The site on this target, a GNAT family acetyltransferase from Hathewaya, posed a problem of mixed chemistry. Its helices carried exposed leucines and aromatic rings among acidic side chains, while neighbouring strands mixed charged, polar and nonpolar groups. A 75-residue minibinder had to cover this surface without leaving buried charges unpaired.

Target sequence: MLYMDFEAEGIKVRNVVKDDIKTINDEIINNNCFMQNTNVLKKEDLYERFLEYYLTEGEIFLKFLNKEDEFLGFLKGRIEFKSCNMAWINCLFIKEIYIKNGLANSILKNIIKFLRNYHDVNTIYTGVAKDEKEYLDFWKGNGFQVLRVSKEFYNINEQKKDMIILGKSFMV

Starting binder: MEFETLFKFLKRRMKEYRFDRNGDRPDGGYATFKNPKELLEYYLERVKKSPEDFFGSAEGKEKLIRFIEEEIKKV

Co-folded model of the target and the binder:
Amino acid sequence: MLYMDFEAEGIKVRNVVKDDIKTINDEIINNNCFMQNTNVLKKEDLYERFLEYYLTEGEIFLKFLNKEDEFLGFLKGRIEFKSCNMAWINCLFIKEIYIKNGLANSILKNIIKFLRNYHDVNTIYTGVAKDEKEYLDFWKGNGFQVLRVSKEFYNINEQKKDMIILGKSFMV
Amino acid sequence: MEFETLFKFLKRRMKEYRFDRNGDRPDGGYATFKNPKELLEYYLERVKKSPEDFFGSAEGKEKLIRFIEEEIKKV
């Protein structure tokens, strides 16, 4: 469990607590959303993903709130503390009603800035299903580059899908 | 929810997690554990340090500790 607590550009970034899991599950079920890496965060697995976060060092699980404390979305990922620190963003969920004014881009930009400044993260990775062009374009538009393909990574309803792995590096 | 969910989590982790020197995984290639014993010892320490109310009761926590300790003996 790694704590990240900050505010930027009117967005509150807070750690997910156990009582948030019901709310997050309801948001996934009841809304169209910008969401990726669904193989990692299935609705029936959210409590197990919370336990992974709670019990495992370097795991991050964040909720995003506006100034009125309305739920905007969540992120799950991890930081690996090595000679060059790296992070994975396993899931980024933003409610569709909040995407229009670049909110997802602003949230991602401020998360990246925090990871760089407070955890010395040099490289950030993420994965997108091959057929999710809008998500691929989102990450590319935020300076992520396609690095490799993990073939048949996703297994959803016995249908296998490739994952495109993207990365962003901050070399001096 | 607490004890039963943690038990399912650990069982799934042990079955599906790749154990090599670098902990290679398709979604990141991050290294976590070298072998099943290292994984169990890691989570045993974390469970012992966690508050009892997280597990629903003192009995729930103790049952989970005993489960992990017995699983360590098998590996």
């Amino acid at each position: 469990m790694l704590y990240m607590d900050f505010e930027a550009e009117g967005i509150k970034v807070r750690n997910v607590v156990k009582d948030d899991i019901k709310t997050i599950n309801d948001e996934i079920i009841n809304n169209n959303c910008f969401m990726q890496n669904t193989n990692v965060l299935k609705k029936e697995d959210l409590y197990e993903r919370f336990l992974e976060y709670y019990l495992t060092e370097g795991e991050i699980f964040l909720k995003f709130l506006n100034k009125e404390d309305e739920f905007l979305g969540f992120l799950k990922g991890r930081i690996e503390f090595k000679s060059c620190n790296m992070a994975w963003i396993n899931c980024l969920f933003i409610k569709e009603i909040y995407i229009k004014n670049g909110l997802a881009n602003s949230i991602l930009k401020n998360i990246i800035k925090f990871l760089r400044n407070y955890h010395d993260v040099n490289t950030i990775y993420t994965g997108v299903a091959k057929d999710e062009k809008e998500y691929l374009d989102f990450w590319k538009g935020n300076g992520f580059q396609v690095l490799r393909v993990s073939k048949e990574f996703y297994n959803i309803n016995e249908q296998k899908k490739d994952m495109i792995i993207l990365g962003k590096s901050f070399m001096v | 929810m607490e004890f039963e969910t943690l038990f399912k989590f650990l069982k799934r982790r042990m079955k599906e997690y790749r154990f090599d020197r670098n902990g290679d995984r398709p979604d990141g290639g991050y290294a976590t554990f070298k072998n099943p014993k290292e994984l169990l010892e890691y989570y045993l320490e974390r469970v012992k340090k966690s508050p009892e109310d997280f597990f629903g009761s003192a009995e729930g926590k103790e049952k989970l500790i005993r489960f992990i300790e017995e699983e360590i003996k098998k590996v």

All structures and outcomes here were computed, and remain unverified by experiment. Each step applied swaps to the best design so far and was compared with it.

## Step 1: positions 25 and 30

Before p.Arg25Asp + p.Tyr30Asn, binder Arg25 had no steady contact and Tyr30 grazed target Arg78 and Glu80. Predicted association was on par with the start, which was retained. Asp25 reached target Arg78 and Phe153, and Asn30 hydrogen-bonded to the backbone of target Glu57, Ile79 and Phe81. Those bonds may merely have replaced bonds to water.

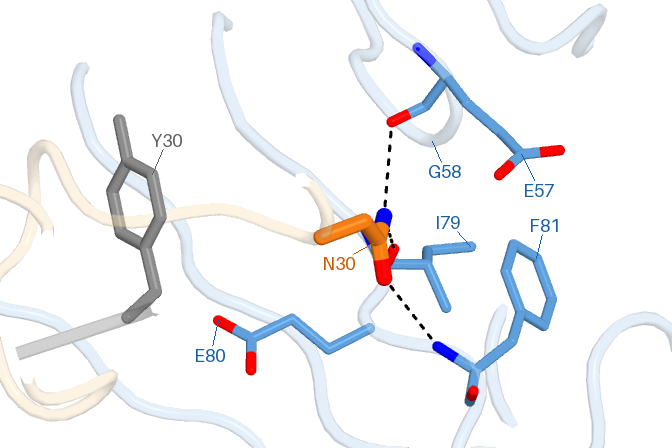
Binder p.Tyr30Asn near target Glu57, Ile79 and Phe81, with the old binder overlaid on the new pose (old side chain gray, new orange, target residues blue). These views use one predicted model apiece and draw its polar contacts as dashes; the text counts only contacts that most of the models share.

## Step 2: positions 12 and 42

In p.Arg12Leu + p.Tyr42Thr, binder Arg12 had formed salt bridges with target Asp45 and Glu48, and Tyr42 had hydrogen-bonded to the target's Glu57 backbone. The modelled complex seemed more loosely bound, and the swaps were dropped. Leu12 only brushed target Glu48, and Thr42 target Leu55. Either loss of polar contact could have been responsible.

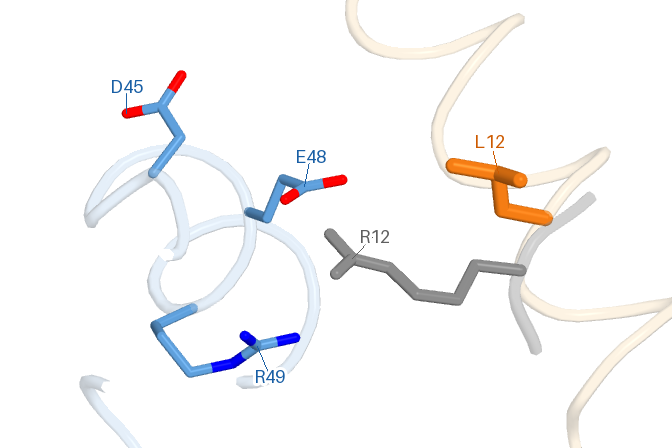
Binder p.Arg12Leu beside target Asp45, Glu48 and Arg49.

## Step 3: positions 24 and 54

The swaps p.Asp24Glu + p.Phe54Leu replaced a binder aspartate without steady contacts and a ring resting on target Phe50, Leu51 and Tyr54. They were a predicted gain for binding and were carried forward. Glu24 stayed clear, while Leu54 kept that packing and added a backbone hydrogen bond to target Tyr47 as the pose shifted. Leucine perhaps seated better, though neither swap was tested alone.

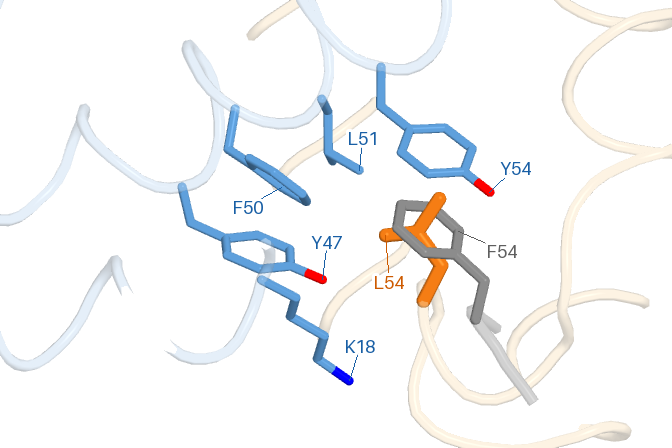
Binder p.Phe54Leu among target Tyr47, Phe50, Leu51 and Tyr54.

## Step 4: positions 12 and 43

Next, p.Arg12Pro + p.Tyr43Trp altered the binder's salt-bridging arginine and a tyrosine that lay against target Leu55 and hydrogen-bonded to Thr56. Computed association was strongly disfavored, so neither was kept. The pose moved, Pro12 lost the arginine's contacts, and Trp43 held the hydrogen bond but left target Leu55. Proline probably disturbed the first helix, and the larger ring may have fitted poorly.

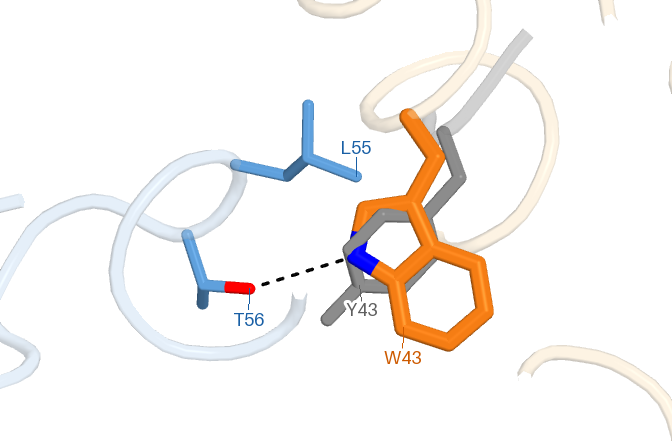
Binder p.Tyr43Trp beside target Leu55 and Thr56.

## Step 5: positions 27 and 50

Before p.Asp27Pro + p.Ser50Ala, binder Asp27 paired with target Arg78, hydrogen-bonded to Asn90 and touched Phe153; binder Ser50 skimmed target Tyr54 and Leu55. The predicted complex seemed more tightly bound and became the best design so far. Ala50 remained peripheral, but Pro27 settled against target Ser150, Phe153 and Met163, and binder Gly28 gained a backbone hydrogen bond to target Asn90. An uncharged residue plausibly suited this largely nonpolar patch.

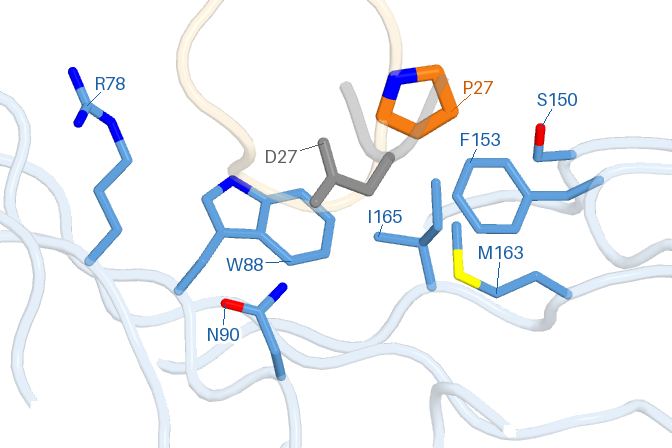
Binder p.Asp27Pro with target Arg78, Asn90, Ser150, Phe153 and Met163.

## Step 6: positions 30 and 64

In p.Tyr30Asp + p.Leu64Ile, binder Tyr30 had leaned on target Asn90, whereas Leu64 had no steady contact. The pair was a computed loss for binding and was discarded. Ile64 stayed away, Asp30 scarcely reached target Thr56, and in the shifted pose binder Gly28 lost its bond. Replacing the ring with a charge may have unsettled the loop.

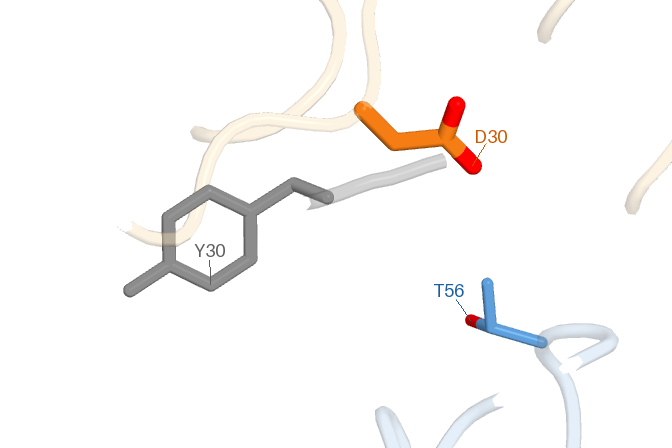
Binder p.Tyr30Asp near target Thr56, with the old binder overlaid on the new pose.

## Step 7: positions 25 and 27

The swaps p.Arg25Lys + p.Pro27Gly removed the binder's salt bridge to target Glu80, from an arginine also near target Arg78 and Lys82, and the proline lying on target Phe153. Predicted association was about level, and the earlier design stayed. Lys25 made no steady contact and Gly27 hardly met the target's ring. Step 5 may therefore have owed more to losing aspartate than to proline's packing.

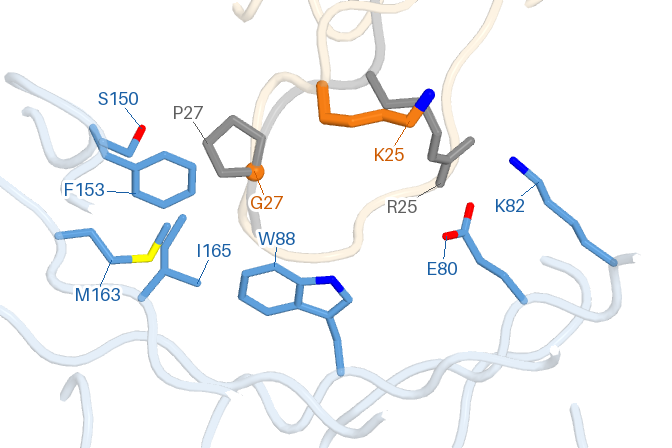
Binder p.Pro27Gly and p.Arg25Lys near target Glu80, Lys82, Phe153 and Met163.

## Step 8: positions 46 and 54

Before p.Arg46Thr + p.Leu54Ala, binder Arg46 engaged target Leu55 and paired with Glu57, while binder Leu54 covered target Phe50 and Tyr54. The complex was predicted to be far more loosely bound, and both swaps were rejected. No reliable pose emerged, so new contacts could not be read. Shortening both side chains presumably removed too much support.

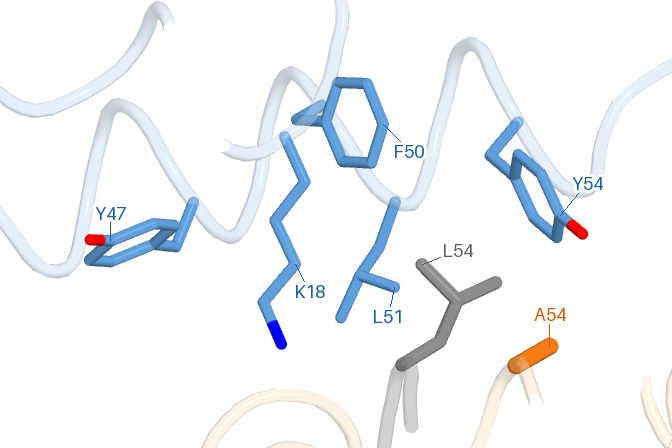
Binder p.Leu54Ala with target Tyr47, Phe50, Leu51 and Tyr54.

## Step 9: positions 2 and 42

In p.Glu2Met + p.Tyr42Glu, binder Glu2 had paired with target Lys18 and touched Tyr47; binder Tyr42 had contacted target Thr56 and the Glu57 backbone. This was a large predicted loss for binding and was not kept. The pose shifted, with Met2 still on target Tyr47 and Glu42 barely reaching target Glu57. Exchanging a hydrogen-bonding ring for an acid beside another acid was a likely cost.

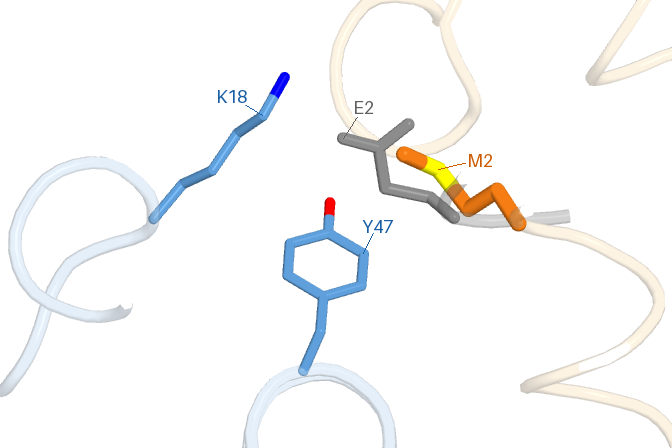
Binder p.Glu2Met beside target Lys18 and Tyr47.

## Step 10: positions 5 and 54

The pair p.Thr5Ala + p.Leu54Ile changed binder residues lying on target Tyr47 and Glu48, and on target Phe50 and Tyr54, respectively. Modelled association matched the best design so far, which stood. In a shifted pose, Ala5 still touched target Tyr47, and Ile54 kept its packing without the backbone bond. Nonpolar bulk apparently mattered more than that bond.

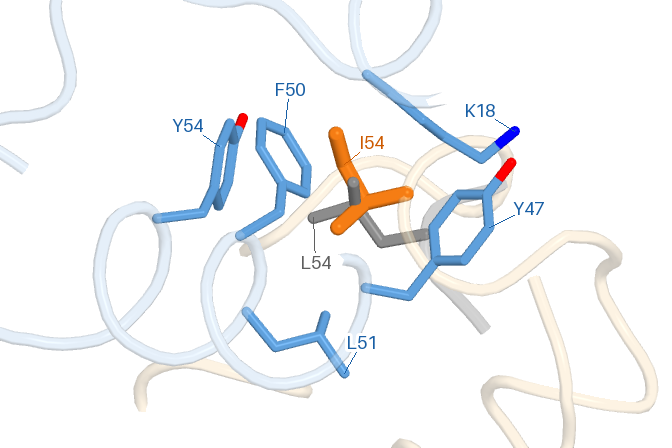
Binder p.Leu54Ile among target Tyr47, Phe50 and Tyr54.

## Step 11: positions 29 and 43

Before p.Gly29Thr + p.Tyr43Ile, binder Gly29 lay lightly against the target's strands, and Tyr43 held target Leu55 and Thr56. The computed complex seemed much more loosely bound, and the swaps were dropped. Thr29 met target Trp88, but Ile43 lost steady contact and the pose moved. The missing tyrosine, a crowded loop, or both could explain this.

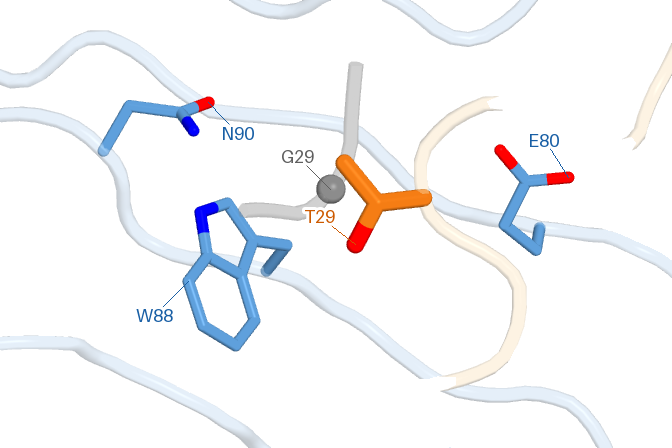
Binder p.Gly29Thr near target Glu80, Trp88 and Asn90.

## Step 12: positions 5, 9, 25 and 54

The set p.Thr5Ala + p.Phe9Leu + p.Arg25Glu + p.Leu54Met revisited binder Thr5, Arg25 and Leu54, with their contacts as before, and replaced Phe9, which lay across target Glu48 and Glu52. It was predicted to be binding-neutral and was not adopted. Ala5, Leu9 and Met54 preserved the packing, adding target Leu51 and Lys18, while Glu25 made no steady contact. Similar nonpolar coverage probably sufficed.

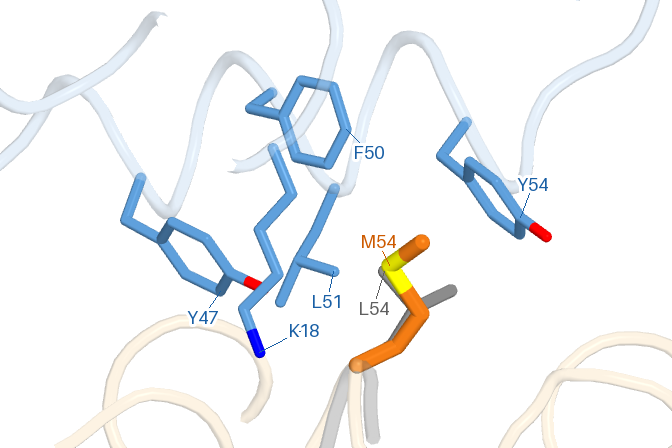
Binder p.Leu54Met among target Lys18, Tyr47, Phe50 and Tyr54.

## Step 13: positions 9, 25, 27 and 28

In p.Phe9Val + p.Arg25Val + p.Pro27Glu + p.Gly28Arg, the same binder phenylalanine changed along with loop residues touching target Glu80, Phe153 and Asn90, respectively. Predicted association was disfavored, and the set was discarded. Val9 kept its packing and Val25 reached target Trp88. Glu27 hydrogen-bonded to target Ser150 but left Phe153 and Met163, while binder Arg28 touched target Phe153 and approached Arg49. The new charges may have been poorly placed.

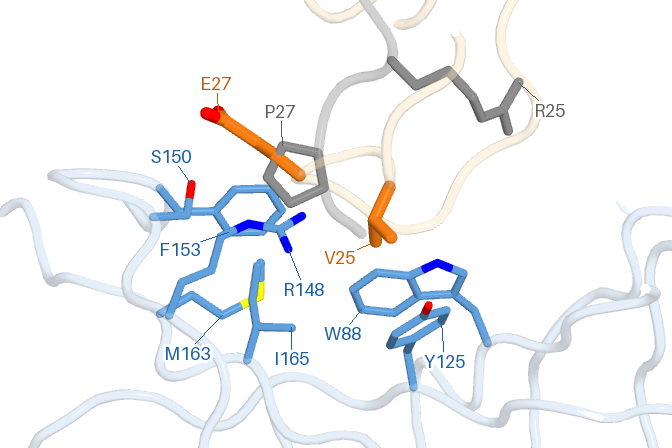
Binder p.Pro27Glu and p.Arg25Val near target Trp88, Tyr125, Arg148 and Ser150.

## Step 14: positions 12, 28, 42 and 54

The swaps p.Arg12Gln + p.Gly28Phe + p.Tyr42Arg + p.Leu54Phe changed the binder's partners for target Asp45, Asn90, Glu57 and Phe50, respectively. The modelled complex seemed far more loosely bound, and none was kept. No dependable pose was found, leaving the cause unresolved. Since the starting binder had docked with Phe54, the other swaps were likelier suspects.

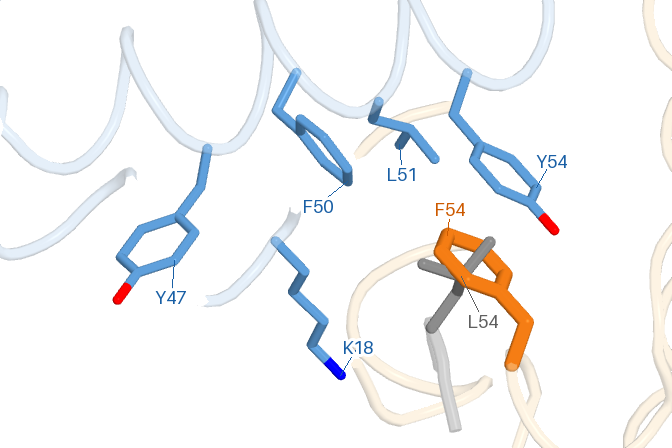
Binder p.Leu54Phe with target Phe50, Leu51 and Tyr54.

## Step 15: positions 2, 8, 12 and 13

Before p.Glu2Ala + p.Lys8Arg + p.Arg12Tyr + p.Arg13Met, binder Glu2 paired with target Lys18, and binder Lys8 grazed target Glu48. Binder Arg12 and Arg13 bridged to the target's acids, but both sat near target Arg49. The set was a predicted gain for binding and was carried forward.

Arg8 took over the salt bridges to target Asp45 and Glu48, Tyr12 lay against target Arg49, and Met13 against target Glu52. Ala2 lost contact, but binder Asp53 picked up target Lys18. Moving the positive charge one helical turn probably preserved attraction while relieving repulsion, though no swap was isolated.

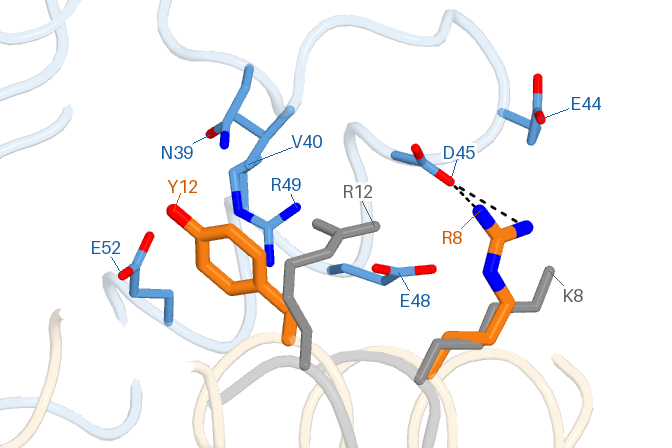
Binder p.Arg12Tyr and p.Lys8Arg facing target Asp45, Glu48 and Arg49.

## Step 16: positions 9 and 26

In p.Phe9Leu + p.Pro26Leu, binder Phe9 had spanned target Glu48, Leu51, Glu52 and Leu55, while Pro26 had no steady contact. Computed association was strongly disfavored, and the pair was rejected. Leu9 missed target Leu55, Leu26 reached target Phe153, and binder Gly28 lost its bond to target Asn90. Leu9 had been tolerated in step 12, so either Pro26 shaped the loop or the remodelled helix now needed phenylalanine.

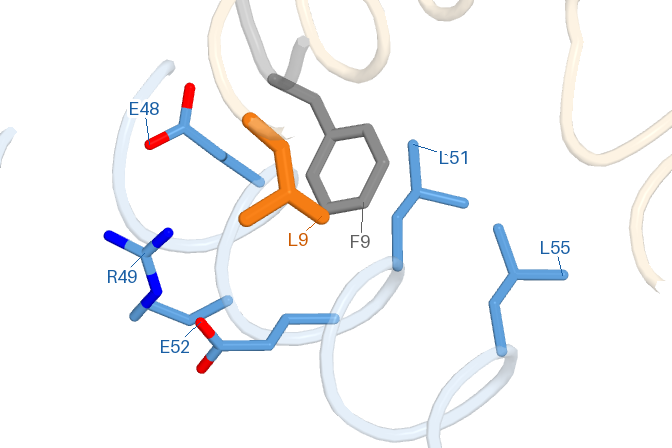
Binder p.Phe9Leu beside target Glu48, Leu51, Glu52 and Leu55.

## The resulting design

The best design overall came from step 15 and included the swaps from steps 3 and 5. It had a confidently modelled interface and was predicted to bind far better than the start.

Final binder: MAFETLFRFLKYMMKEYRFDRNGERPPGGYATFKNPKELLEYYLERVKKAPEDLFGSAEGKEKLIRFIEEEIKKV

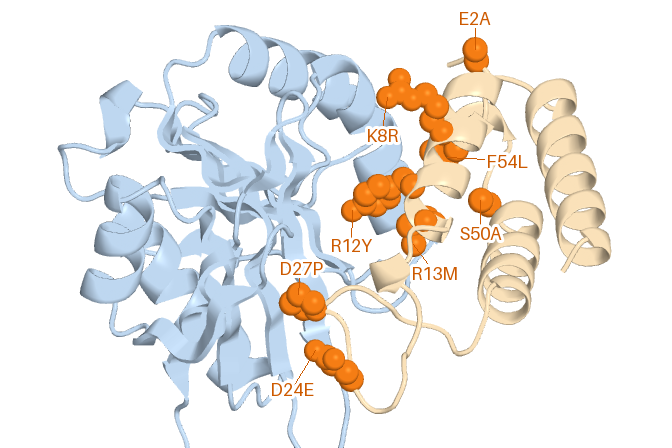
The final complex, with the target pale blue, the binder pale orange and side chains differing from the start as orange spheres.

## What the target wanted

The predictions favored nonpolar cover over target Tyr47, Phe50, Leu51, Tyr54 and Leu55, chiefly from binder Phe9 and a leucine-sized residue at 54, where isoleucine and methionine also served. They favored retaining binder Tyr42, Tyr43 and Arg46 along target Leu55 to Glu57, although these were only changed alongside other residues. Target Asp45 and Glu48 were best met by arginine at binder position 8, with uncharged residues at 12 and 13 near target Arg49. In the binder's loop, they favored a small, uncharged residue at 27, with Pro26, Gly28 and Gly29 intact; position 25 was permissive.

Combinations to avoid, by the same predictions, put proline in the binder's first helix, acids at 27, 30 or 42, or bulk in place of the loop glycines, or shortened positions 46 and 54 together.